Client: What is the target?

Consultant: R-spondin-2, a secreted protein that enhances Wnt signalling.

Client: These are the sequences, with a 90-residue minibinder as the starting design.

Target: ETGICKGCLSCSKDNGCSRCQQKLFFFLRREGMRQYGECLHSCPSGYYGHRAPDMNRCARCRIENCDSCFSKDFCTKCKVGFYLHRGRCFDECPDGFAPLDETMECVEGTHHHHHHHHHH

Starting design: GEKEKLLEIIRKIFEKIKKEFAEYLEKKAKKEKNKKIKEKLEKIKKAFENRMKELEEYMRQYGFEPEEALEVARQLARQFLEFVERALQQ

Computed backbone of the complex, before any changes:
């Protein structure tokens, strides 16, 4: 099991993997006019592992304003200018949360800050 | 059961990564004399720990293999190391 056929249940010289061992994710790589399959423990950046009854495969992240995700519903890295909060990306953090510029995510806001009493 | 055994393996992986990251940050914080930078490093540490906790909770709900969890945790750690480097330079 060397090279392109590592982790495959079915493999060919021309197309690489066509089926993966149960725990691996099938990833279809396109190179010009050719397509090659490979079986991966984790999907490339921009994809997430999608588990399905017939075969697990890499699927593209489609979360709005998200650069990387590890599932269809859970973003791990937002595009520049957006803050991560519970798997989603926001240009402004939700009520009760404040942006943390050090990590580009939303964190719980200040304890007492009740905007009602802003004028002391 | 089988699911609980996988989750325990993932928990151990995450604890090791959190510990390694915290130790790295404490070494950097000891060398750092700027109080504002030290505060940023502490914020980054807490954020990483919270993000790892969220990740573990999500994986518990949806089920992940240890190898997949390890790679995801490593990617998160690399992202946070970049945050640390930025904080140390600014």
């Amino acid at each position: 099991e060397t090279g392109i056929c590592k982790g495959c249940l079915s493999c060919s010289k021309d197309n690489g993997c066509s089926r993966c061992q149960q725990k691996l994710f099938f990833f279809l790589r396109r190179e010009g006019m050719r397509q090659y399959g490979e079986c991966l423990h984790s999907c490339p950046s921009g994809y997430y592992g999608h588990r399905a009854p017939d075969m697990n495969r890499c699927a593209r992240c489609r979360i709005e304003n998200c650069d990387s995700c590890f599932s269809k519903d859970f973003c791990t890295k937002c595009k520049v200018g957006f803050y991560l909060h519970r798997g989603r990306c926001f240009d402004e953090c939700p009520d009760g949360f404040a942006p943390l510029d050090e990590t580009m995510e939303c964190v719980e806001g200040t304890h007492h800050h009740h905007h009602h009493h802003h004028h002391h | 059961g089988e699911k609980e055994k996988l989750l325990e393996i993932i928990r151990k992986i995450f604890e090791k990564i959190k510990k390694e990251f915290a130790e790295y940050l404490e070494k950097k914080a000891k060398k750092e004399k700027n109080k504002k930078i030290k505060e940023k490093l502490e914020k980054i540490k807490k954020a990483f720990e919270n993000r790892m906790k969220e990740l573990e909770e999500y994986m518990r709900q949806y089920g992940f293999e240890p190898e997949e969890a390890l790679e995801v945790a490593r990617q998160l750690a690399r992202q946070f190391l970049e945050f640390v480097e930025r904080a140390l330079q600014q």

Where is the site?

Consultant: Mostly on target strands bearing Phe70, Phe74, Thr76, Leu84 and Glu105, with loops contributing Arg51, Arg86, Glu102 and Thr103. The binder faces it with its second and third helices. All structures and binding changes here are computed predictions, not observations. Each step is compared with the template, the best design so far.

Client: What does E68D do?

Consultant: The predicted effect is positive, so this becomes the template. On the third helix, Asp68 keeps the salt bridge that Glu68 makes with target Arg51 and also packs against that arginine. The shorter acid may fit more snugly, although binder Glu71 and Gln79 lose their contacts.

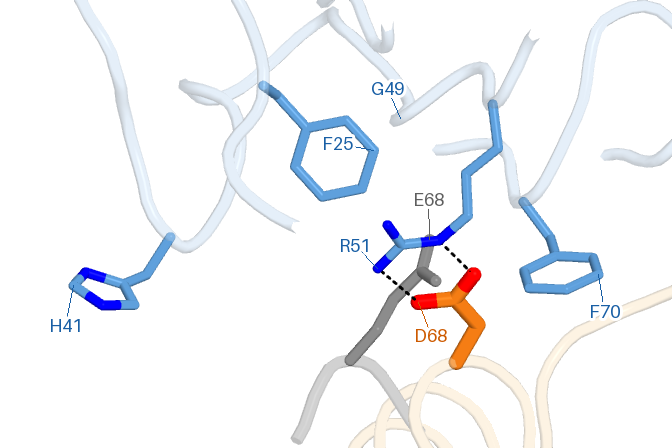
E68D near target Arg51 and Phe70, with the old side chain gray, the new one orange and target residues blue. These views use one predicted model apiece and draw its polar contacts as dashes; only those that persist from model to model count as bonds in the text.

Client: And N50Q, M52I and E54S, on the second helix?

Consultant: Together they are predicted to be neutral, and the template stays. Unlike Asn50, Gln50 reaches the target, hydrogen bonding to the Cys106 backbone and packing against Val107. Ser54 largely gives up the contact with target Arg86, and position 52 has no steady contact either way. Gain and loss may cancel.

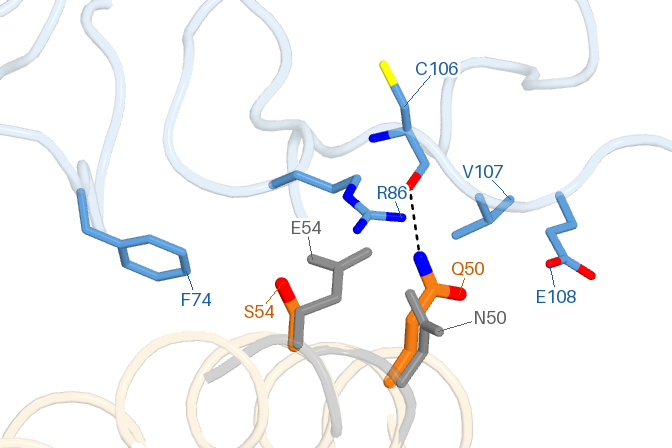
E54S and N50Q with target Phe74, Arg86, Cys106 and Val107.

Client: What about M59F, R74E and F83Y?

Consultant: Their predicted effect is negative. Phe59 still meets target Phe70, position 74 stays clear of the target, and Tyr83 adds target Glu102 to its Thr103 contact. However, binder Tyr58 loses its packing with target Ser71, and binder Phe64 with Phe70. Crowding around Phe70 is plausible, but no replacement is isolated.

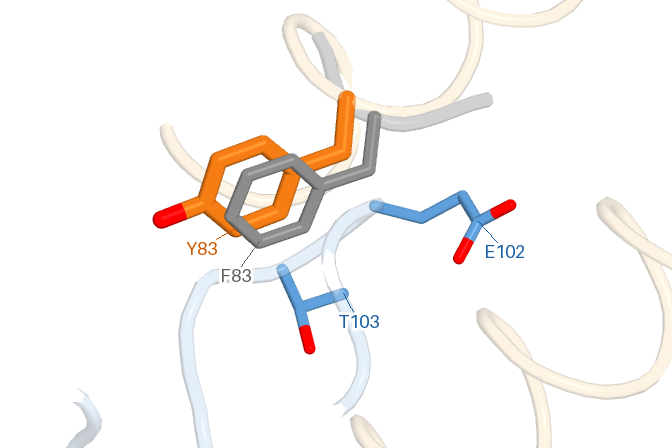
F83Y beside target Glu102 and Thr103.

Client: How does L55W fare?

Consultant: It has a negative predicted effect. Like leucine, Trp55 lies against target Phe70 and Phe74, but its binder neighbours suffer: Met59 and Phe64 come off Phe70, and Tyr58 stops packing against target Ser71. The bulky ring probably displaces them.

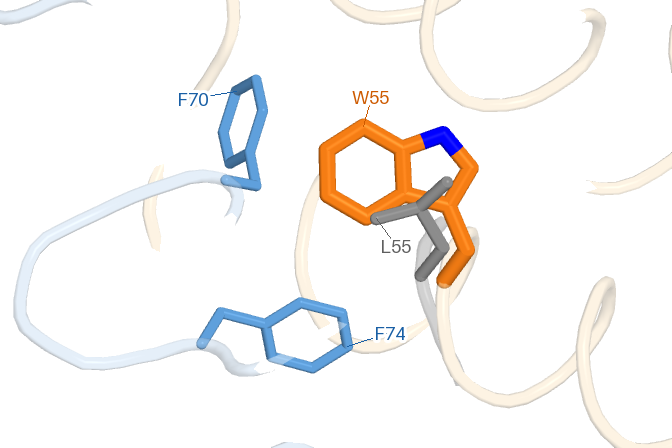
L55W with target Phe70 and Phe74.

Client: Suppose we combine E54D, L55F and F80E?

Consultant: The predicted effect is strongly negative. Asp54 and Phe55 keep their predecessors' partners, but Glu80 loses the contact Phe80 has with target Thr103. Binder Arg51 drops its hydrogen bond to the target Thr76 backbone, and binder Tyr58 and Phe64 lose packing again. Bulk at 55 could contribute, as could an acid facing the target's acidic Glu102–Glu105 stretch.

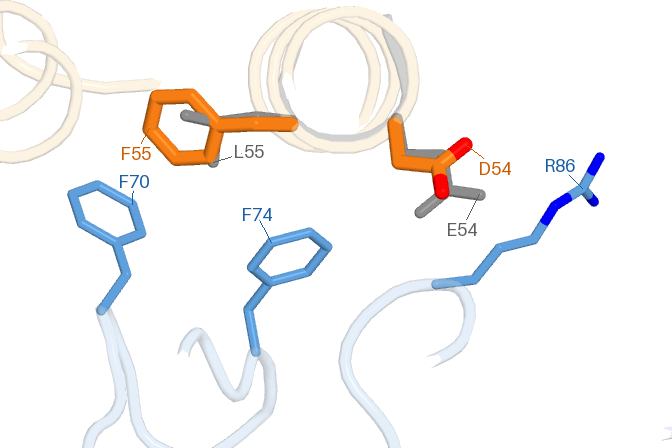
L55F and E54D with target Phe70, Phe74 and Arg86.

Client: What happens with R51W, E54N and F83I?

Consultant: This step is strongly negative in the predictions. Binder Arg51, on the second helix, packs against target Leu84, bonds to the Thr76 backbone and forms a salt bridge with Glu105. Trp51 packs against target Phe74, Thr76 and Leu84, but keeps only a hydrogen bond to Glu105. Asn54 hardly reaches target Arg86, while Ile83 touches Glu102 and Thr103. The ring at 51 may fit poorly, though blame could be shared.

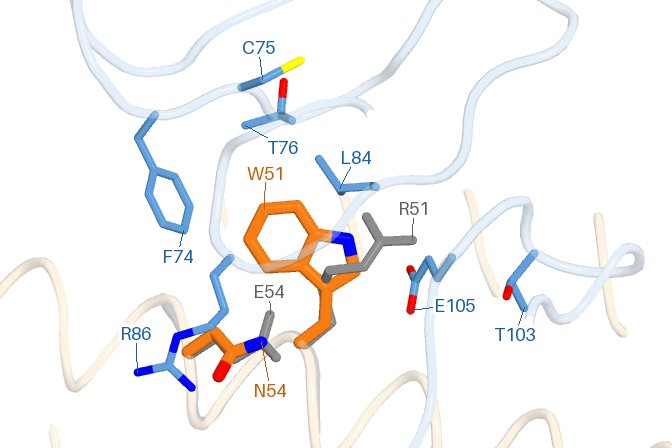
R51W and E54N among target Phe74, Thr76, Leu84, Arg86 and Glu105.

Client: And R51H with E54D and Y58V?

Consultant: Here the predicted effect is large and negative. His51 touches target Leu84 and hydrogen bonds to Glu105, without arginine's salt bridge or backbone bond. Asp54 only grazes target Arg86. Val58 retains target Phe74 but loses Phe70 and Ser71, so the interface thins in several places at once.

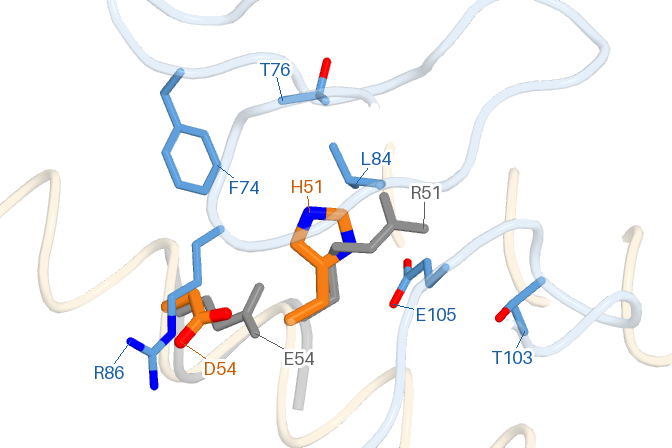
R51H and E54D with target Phe74, Thr76, Leu84, Arg86 and Glu105.

Client: What does E54D do alone?

Consultant: Its predicted effect is neutral, so the template stands. The shorter acid scarcely reaches target Arg86, which suggests that Glu54's packing there matters little. E54D alone therefore doesn't explain the earlier setbacks.

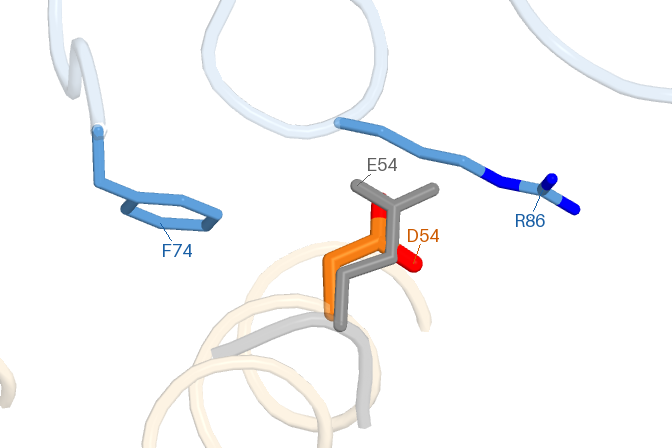
E54D near target Phe74 and Arg86.

Client: And F83L, on the third helix?

Consultant: That has a negative predicted effect. Leu83 still touches target Thr103, while binder Lys43 gains a salt bridge with Glu102 and binder Ala47 meets Thr103. These contacts don't explain the decline; perhaps a broad ring covers this loop better.

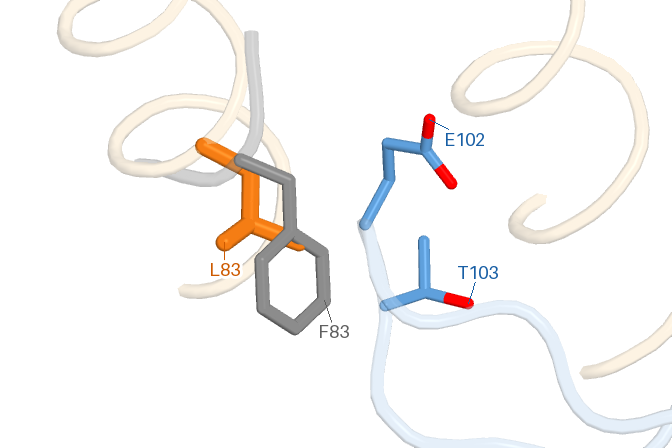
F83L beside target Glu102 and Thr103.

Client: What about K40L, R51F and Y58F?

Consultant: The predicted effect is strongly negative, and the binder cannot be placed reliably, so its new contacts are unknown. The replacements remove the lysine lying against target Glu102, the arginine pairing with Glu105 and the hydroxyl available to Ser71. Their shares can't be separated.

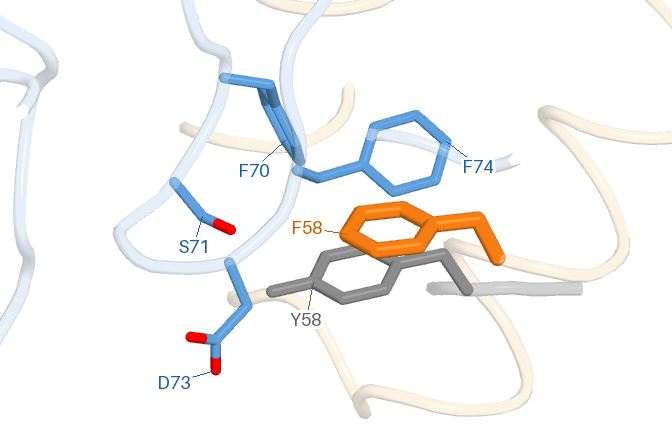
Y58F, laid onto the template's pose, with target Phe70, Ser71, Asp73 and Phe74.

Client: How does Y58V do by itself?

Consultant: It is predicted to be neutral, and is not kept. Val58 loses the hydrogen bond to target Ser71 but still packs against Phe70 and Phe74, with nearby contacts rearranging. That bond appears dispensable. With E54D also neutral, suspicion in their combined step falls on R51H, unless the replacements interact.

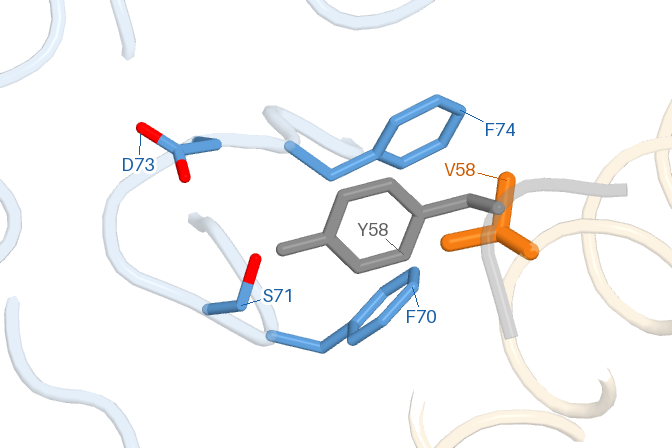
Y58V with target Phe70, Ser71, Asp73 and Phe74.

Client: What comes of N50Q, R51I and F80H?

Consultant: The predicted effect is positive, and all three enter the template. Gln50 packs against target Phe97 and Val107 and hydrogen bonds to the Cys106 and Glu108 backbone. Ile51 keeps only target Leu84, while His80 trades Thr103 for a hydrogen bond to Glu105. Binder Glu57 also gains a salt bridge with target Arg86, and binder Leu76 meets target Thr76. Histidine may take over as Glu105's partner, letting position 51 be purely hydrophobic, but credit belongs to the set.

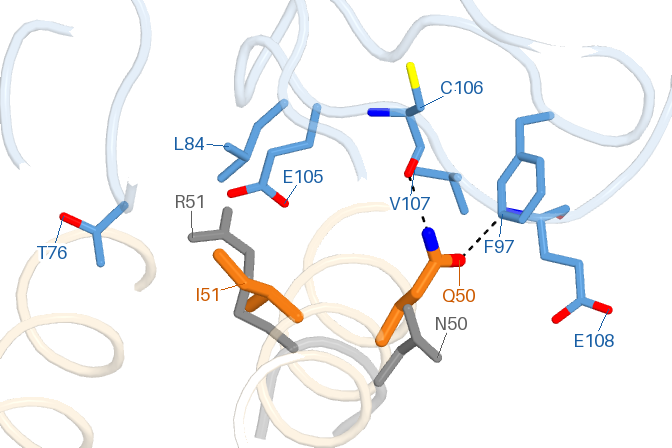
R51I and N50Q with target Leu84, Phe97, Glu105, Cys106, Val107 and Glu108.

Client: And I51S, F64M and F83A?

Consultant: Negative is the predicted effect here. Ser51 hydrogen bonds to target Glu105 but gives up Leu84, and Ala83 hardly reaches Glu102 or Thr103. Met64, in the binder's loop, keeps target Phe70. Lost hydrophobic cover at 51 and 83 is a likely cause.

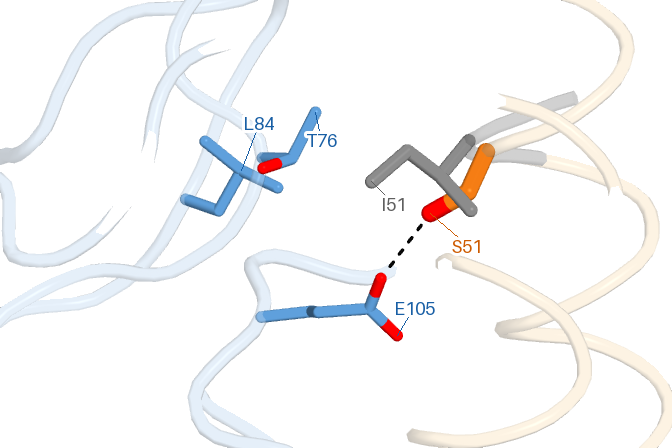
I51S with target Thr76, Leu84 and Glu105.

Client: What about E54D, Q75E and F83Y?

Consultant: They come out neutral in the predictions, leaving the template unchanged. Asp54 still touches target Arg86 but loses Glu54's bond to its backbone, and Glu75 loses Gln75's bond to target Ser68. Tyr83 covers Glu102 and Thr103 as phenylalanine does. Tyrosine thus looks tolerable, which hints that M59F or R74E is behind the earlier decline.

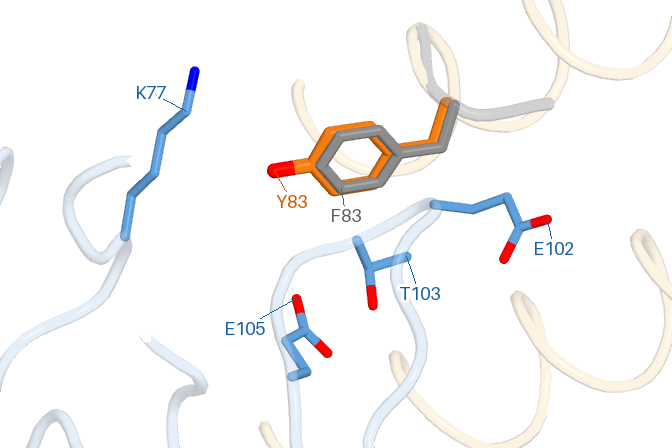
F83Y with target Lys77, Glu102, Thr103 and Glu105.

Client: And E54S alone?

Consultant: The predicted effect is neutral, so Glu54 stays. Ser54 leaves target Arg86 for Phe74, while binder Lys46 picks up target Val107 and Glu108. Position 54 seems permissive toward small polar residues.

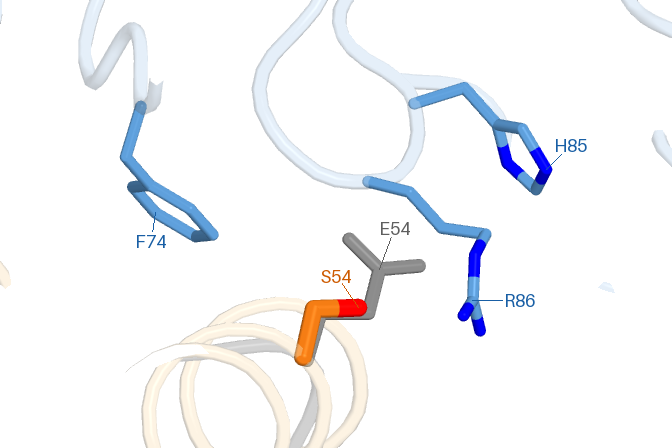
E54S with target Phe74, His85 and Arg86.

Client: What do K40G, I44T and Q79E do?

Consultant: They have a negative predicted effect. Gly40 loses target Glu102, Thr44 only brushes Thr103 where isoleucine packs against both, and Glu79 loses Gln79's hydrogen bond to the target Thr76 backbone. Each could cost something, and glycine may also weaken the helix.

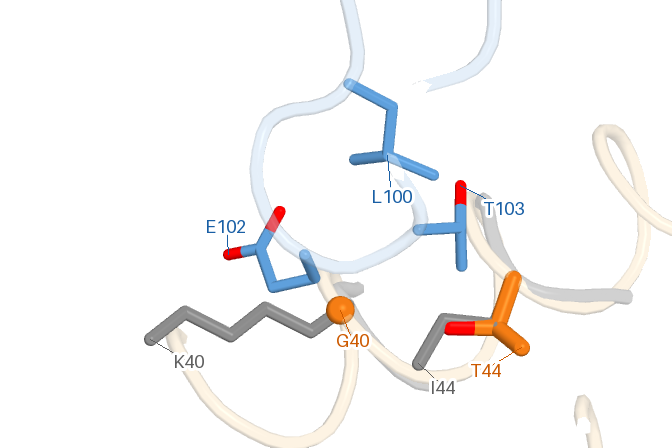
I44T and K40G with target Leu100, Glu102 and Thr103.

Client: Which design is best overall?

Consultant: The one carrying E68D, N50Q, R51I and F80H. Its predicted binding is far better than the starting design's, and its interface is modelled with confidence.

Final design: GEKEKLLEIIRKIFEKIKKEFAEYLEKKAKKEKNKKIKEKLEKIKKAFEQIMKELEEYMRQYGFEPEDALEVARQLARQHLEFVERALQQ

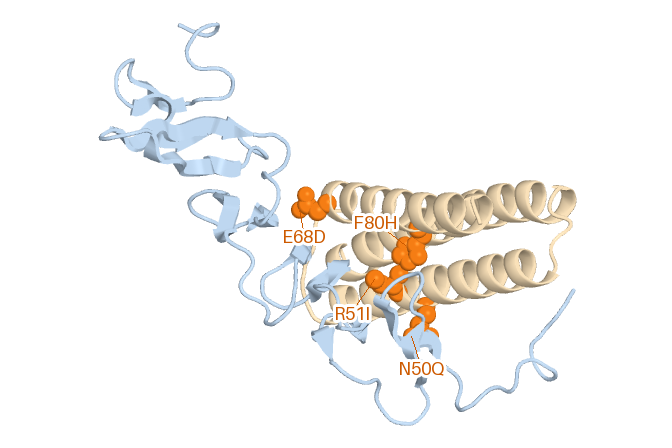
The final complex, with the target pale blue, the binder pale orange and side chains that differ from the start as orange spheres.

Client: So what does this target want from a binder?

Consultant: The predictions favor close, uncrowded hydrophobic packing around target Phe70 and Phe74, supplied by binder Leu55, Met59, Phe64 and either tyrosine or valine at 58. They favor aspartate at 68 for target Arg51, and an aromatic ring at 83, alongside Lys40 and Ile44, over target Glu102 and Thr103. They also favor, as a set, Gln50 bonding to the target backbone, Ile51 against Leu84 and His80 partnering Glu105. Position 54 accepts several polar side chains.

They disfavor tryptophan at 55 and leucine at 83. On the weaker evidence of combined replacements, they also argue against rings or serine at 51, acids at 79 or 80, and shrinking the side chains that cover the Glu102–Thr103 loop.